# A helical minibinder against a MazF family regulator

The starting design was a 64-residue minibinder that laid two helices against its target, a MazF family transcriptional regulator from Pseudonocardiales. Every structure and outcome here came from computational prediction, and none from an experiment.

Target sequence: MSTPAGRVQYGQVWVSRDEVMGPMNYLVVSSDAYNDAFGDRRIIAVEVDSRAVYEGTYREPIIDAGTAMLDRIVWVARSALQEQVAELHPHRHAAVAEQLRELIGN

Starting design: GAKAEADRALERFDEYLERRAREGKADRRESHLVLIALARAYLKRQAGRPLTDADREVLAEFVN

Structure prediction before any mutation:
Amino acid sequence: MSTPAGRVQYGQVWVSRDEVMGPMNYLVVSSDAYNDAFGDRRIIAVEVDSRAVYEGTYREPIIDAGTAMLDRIVWVARSALQEQVAELHPHRHAAVAEQLRELIGN
Amino acid sequence: GAKAEADRALERFDEYLERRAREGKADRRESHLVLIALARAYLKRQAGRPLTDADREVLAEFVN
Repeated sequence: MSTPAGRVQYGQVWVSRDEVMGPMNYLVVSSDAYNDAFGDRRIIAVEVDSRAVYEGTYREPIIDAGTAMLDRIVWVARSALQEQVAELHPHRHAAVAEQLRELIGN
Repeated sequence: GAKAEADRALERFDEYLERRAREGKADRRESHLVLIALARAYLKRQAGRPLTDADREVLAEFVN
């Protein structure tokens, strides 16, 4: 018995399993306010390269998930996110958010 | 209500994407920036924060 998938939160890594494209990992980067308003339909995320764990400019390593590519910002349907598979460590939340603000020009 | 308004905004954004694709002008970076601007403006209005002219313009296009 499993709990139904809930609201996504900033910092969670979710997998999307597309029968054609295969599994893709996404790091949720939309804010709690955004997720409250829009998150049952559309999520803002960055792509996670599951093939390697490394760090670099706009490259955030996430244990058990790969490397979040902070300049690969995408929007995905909430229904495409099937299960949480990892999380960005909480002490990294501020640093990642700052890098995203740099990229978006806020 | 507010939830229905947010849903309609995303519906209009999807229509914008479809129109841009039909015109041969689809652009991934532009589309992300528009979505972010729409979401920012909407959330500012919901919080009662002052709106810039740009905020009002994007809300007029996607929310009104």

The binder's first helix ran past target F38 and the charged stretch D40, R41 and R42, reaching as far as target W75. Its second helix came back from the target strand bearing I73, V74 and W75 to the target helix bearing A33, Y34 and F38.

## Around target F38 and W75

A39V, placed in the starting design, shifted predicted binding unfavorably. Binder A39, on the second helix, sat against target Y34 and F38, and with valine the complex could not be modelled reliably. There was probably too little room beside those rings for a branched side chain.

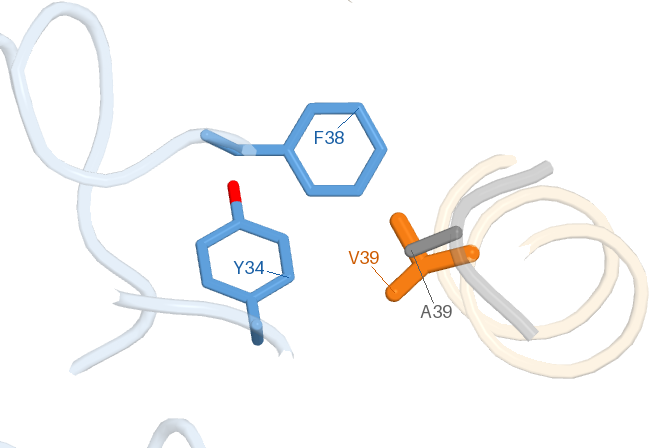
A39V beside target Y34 and F38, with the old side chain gray, the new one orange and the target's residues blue. Each close-up shows one of several predicted models, with close polar atoms joined by dashes; a bond that most other predictions lack is treated as absent in the text.

The K3R variant showed essentially unchanged predicted binding and was not kept. Early in the first helix, lysine formed a salt bridge with target D40 and hydrogen-bonded to the backbone of target A37; arginine only grazed target D36 and A37. Binder D7 also lost its like-charge approach to target D40, perhaps offsetting the cost.

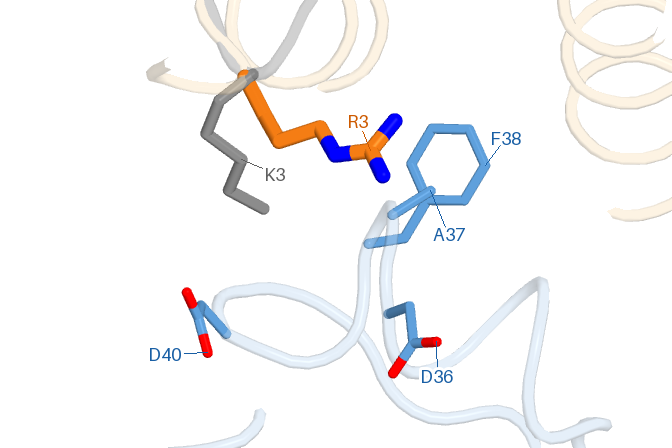
K3R with target D36, A37, F38 and D40.

The F13L variant was expected to bind about equally, so the running best stood. On the first helix, phenylalanine leaned on target W75, whereas leucine merely brushed target R42. A new contact between binder L35 and target I44 may have compensated.

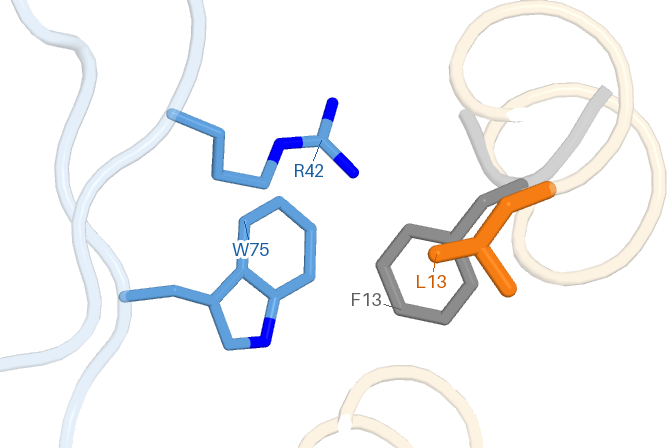
F13L with target R42 and W75.

L43D moved computed binding in the unfavorable direction. Binder L43, on the second helix, covered target A33 and Y34, and the aspartate candidate had no trustworthy placement. A carboxylate is costly to strip of water, and this largely nonpolar patch presumably offered little in return.

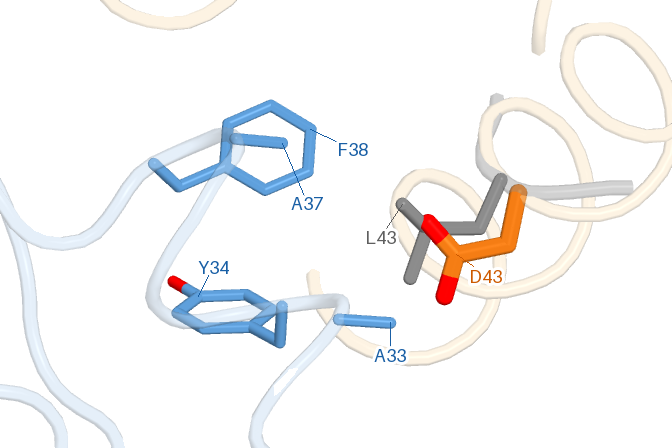
L43D laid onto the earlier design's pose, with target A33, Y34, A37 and F38.

The D7W variant showed reduced predicted binding. Binder D7 lay close to the like charge of target D40, but also rested against target R41 and made a backbone hydrogen bond with it. Tryptophan left the docking uncertain, suggesting that a bulky ring suited this charged stretch poorly.

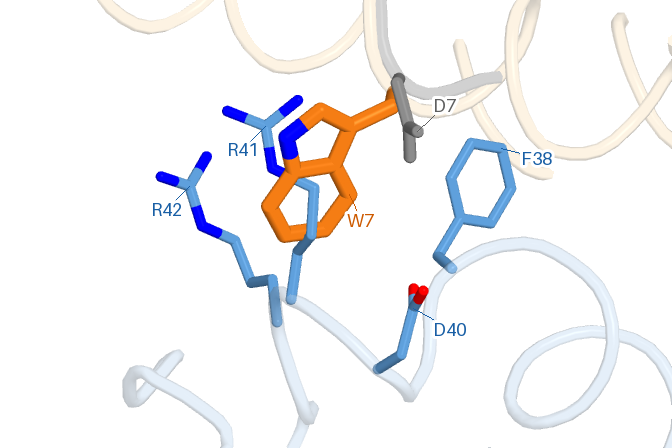
D7W laid onto the earlier design's pose, with target F38, D40, R41 and R42.

The F13D variant was expected to bind worse. Phenylalanine's contact with target W75 gave way to a complex with no dependable arrangement. Since leucine had been tolerated, the likely trouble was putting a short, charged group in a hydrophobic position.

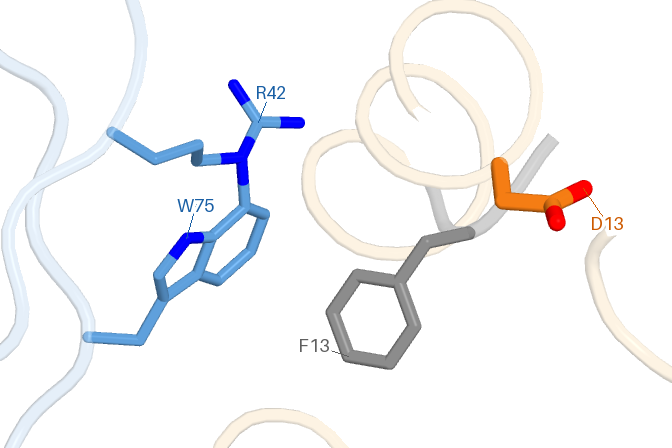
F13D with target R42 and W75.

L43A, placed in the running best, shifted modelled binding unfavorably. No convincing complex emerged once the side chain reaching target A33 and Y34 was cut to a methyl group. Alanine adds no charge, so leucine's nonpolar bulk itself seemed to matter.

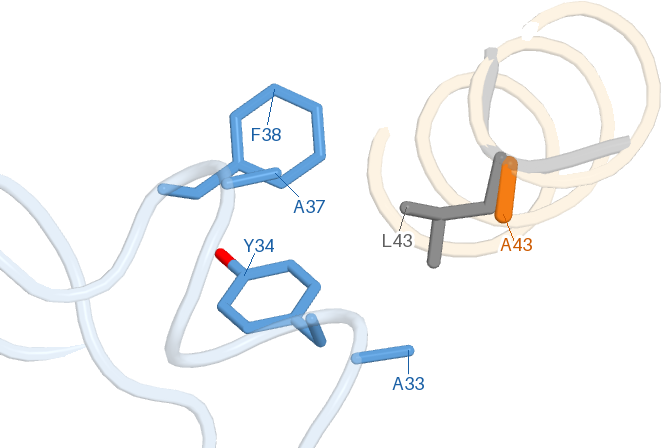
L43A laid onto the earlier design's pose, with target A33, Y34, A37 and F38.

## The target's arginine pair and the surrounding surface

The E11D variant showed greatly improved predicted binding and became the running best. On the first helix, glutamate had hardly met target R41, while aspartate formed a salt bridge with it. Binder D14 gained a bridge to the same arginine, and binder D7 stopped resting against it. With the charge unchanged, the shorter side chain probably let target R41 settle among the binder's carboxylates.

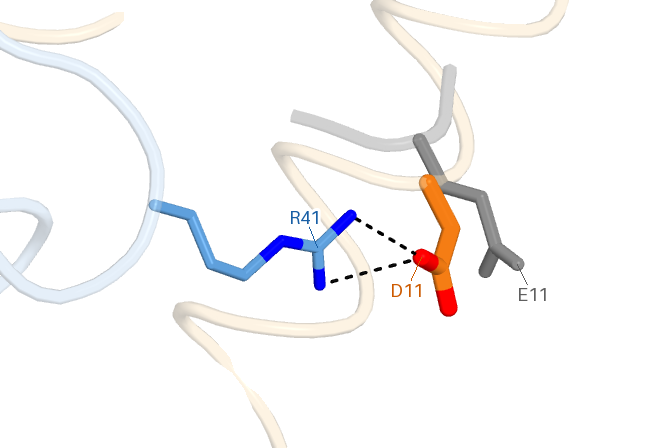
E11D with target R41.

The Y42R variant was predicted to bind far worse than this new running best. Binder Y42, on the second helix, lay against target F38, and arginine left the binder without a reliable position. Trading a contact between aromatic rings for a flexible, charged side chain was the likely cost.

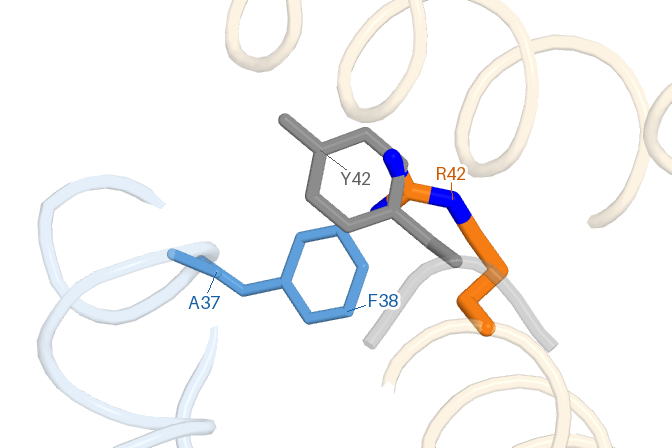
Binder Y42R with target A37 and F38.

F13I shifted computed binding sharply for the worse. Binder F13 by now contacted both target R42 and W75; the isoleucine candidate could not be placed with confidence. Isoleucine branches next to the backbone and may fit this helical site less well than leucine, although leucine had been tried only before E11D.

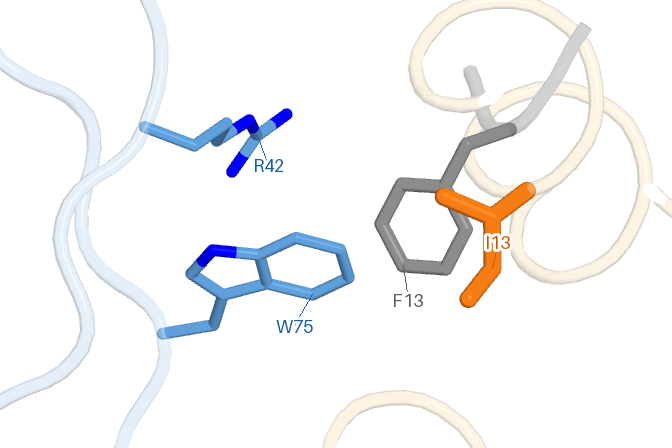
F13I with target R42 and W75.

The R40G variant showed reduced binding in the prediction. Binder R40 only skimmed target N106, and glycine made no consistent contact. So marginal a contact hardly explains the result, but glycine may have destabilized the second helix.

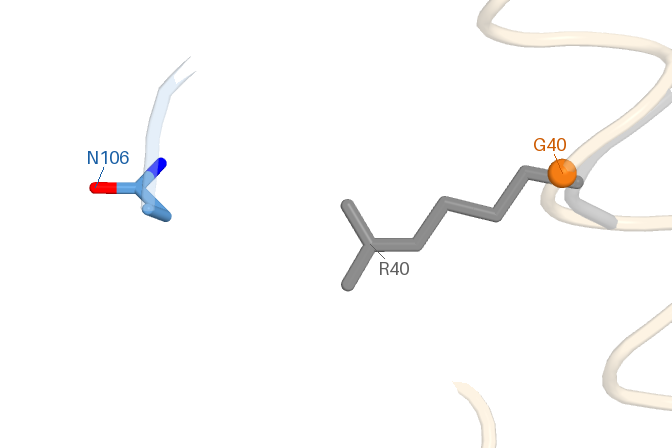
R40G with target N106.

The L10M variant was expected to bind better, and it was carried forward alongside E11D. From the first helix, methionine met target F38, R41 and R42 just as leucine had, while binder D7 lost its backbone hydrogen bond with target R41. These contacts do not account for the gain; perhaps the flexible, unbranched chain fitted more comfortably.

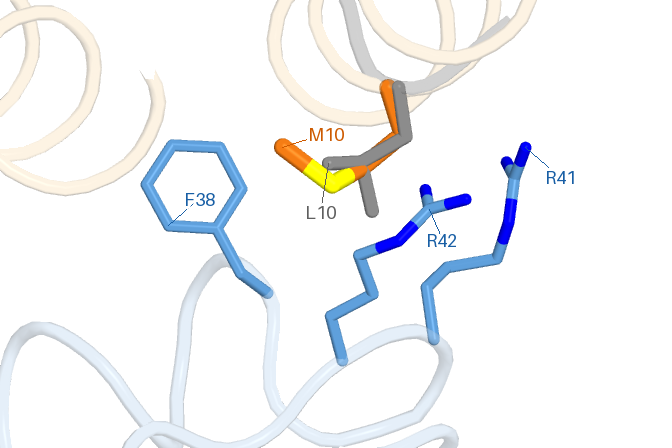
L10M with target F38, R41 and R42.

A9K, added to the running best, made predicted binding much less favorable. Binder A9 sat on the first helix at the fringe of target F38, and with lysine the model found no convincing arrangement. A long, charged side chain may have crowded that ring or disturbed the binder's own fold.

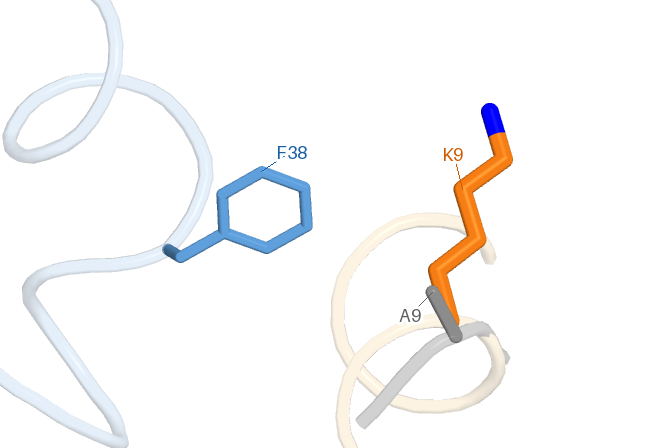
A9K with target F38.

## Along the binder's second helix

The H32L variant showed improved computed binding and became the running best, retaining E11D and L10M. Histidine had hydrogen-bonded to the backbone of target I73 and touched target V74 and W75. Leucine gave up that bond and nestled against I73, V74 and W75 alike, while binder L35 exchanged target R42 for target I44. This strand apparently favored nonpolar cover over the hydrogen bond.

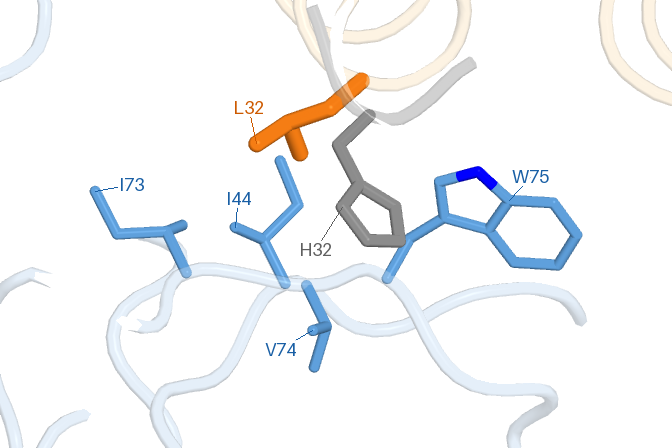
H32L with target I44, I73, V74 and W75.

The L43W variant was predicted to bind far worse. Tryptophan kept leucine's contact with target A33 but lost target Y34, and binder I36 parted from target I104. The large ring may have nudged the helix out of its seat.

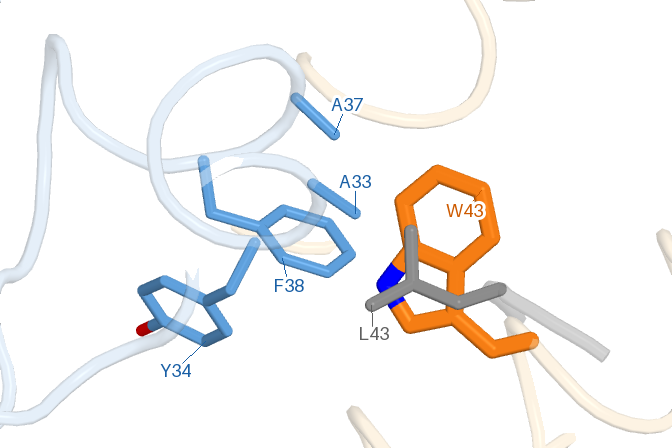
L43W with target A33, Y34, A37 and F38.

L43Y, placed in the running best, caused a large unfavorable shift in modelled binding. Tyrosine likewise reached target A33 but not Y34. Over on the first helix, binder D7 lost a salt bridge it had by then formed with target R41, and binder F13 left target W75, suggesting that a local misfit spread across the interface.

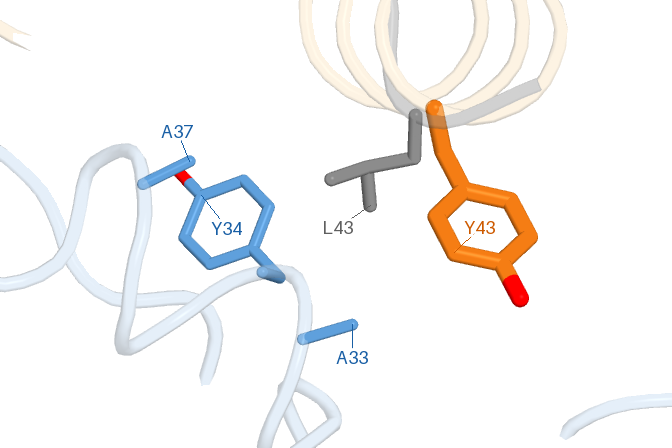
L43Y with target A33, Y34 and A37.

The L43K variant showed greatly reduced predicted binding. Lysine held no lasting contact where leucine had covered target A33 and Y34. Binder A39 also lost target F38, although binder L35 regained target R42. The charged tip probably found nothing to pair with on this patch.

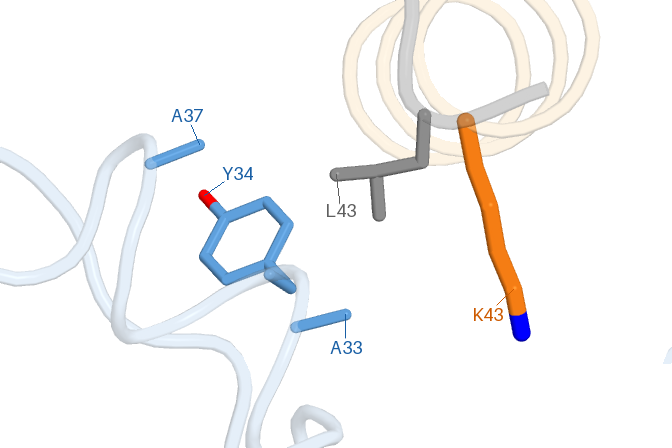
L43K with target A33, Y34 and A37.

The L35Y variant was expected to bind far worse. Tyrosine kept leucine's contacts with target I44 and W75, added target Y34 and R42, and hydrogen-bonded to that Y34. Meanwhile, the hydrogen bond from binder S31 to target W75 became a simple packing contact. The added contacts do not explain the decline; the lost bond or crowding by the ring might.

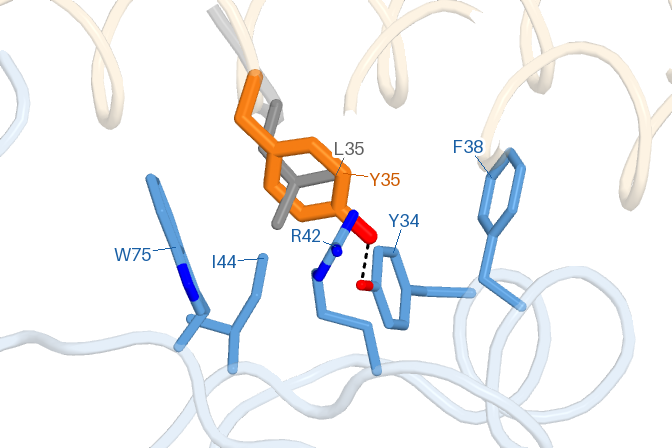
L35Y with target Y34, F38, R42, I44 and W75.

## The interface as a whole

The best design overall was L10M+E11D+H32L, confidently modelled and predicted to bind far better than the start.

Final design: GAKAEADRAMDRFDEYLERRAREGKADRRESLLVLIALARAYLKRQAGRPLTDADREVLAEFVN

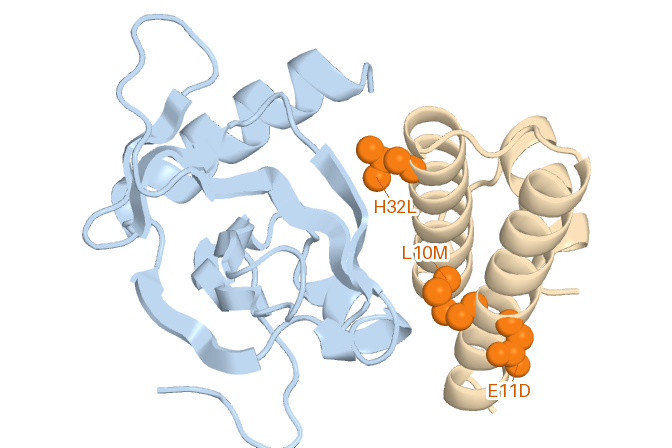
The final complex, with the target pale blue, the binder pale orange and the side chains that differ from the start as orange spheres.

The predictions favored an acidic face toward target R41 and R42. Binder D7, D11 and D14 all formed salt bridges there, and aspartate did far better than glutamate at position 11. Beside them, methionine was preferred to leucine at binder position 10. Binder F13 joined L17 against target W75, with leucine the only tolerated replacement tried at 13, and that in the starting design.

On the binder's second helix, the predictions favored closely sized hydrophobic side chains: leucines at 32 and 35 around target W75, alanine at 39 and tyrosine at 42 against target F38, and leucine at 43 over target A33 and Y34. At binder position 43, smaller, aromatic and charged replacements all fared worse.

Elsewhere on the binder, the predictions argued against charge at 9, 13 and 42, extra bulk at 7, 35 and 39, isoleucine at 13 and glycine at 40.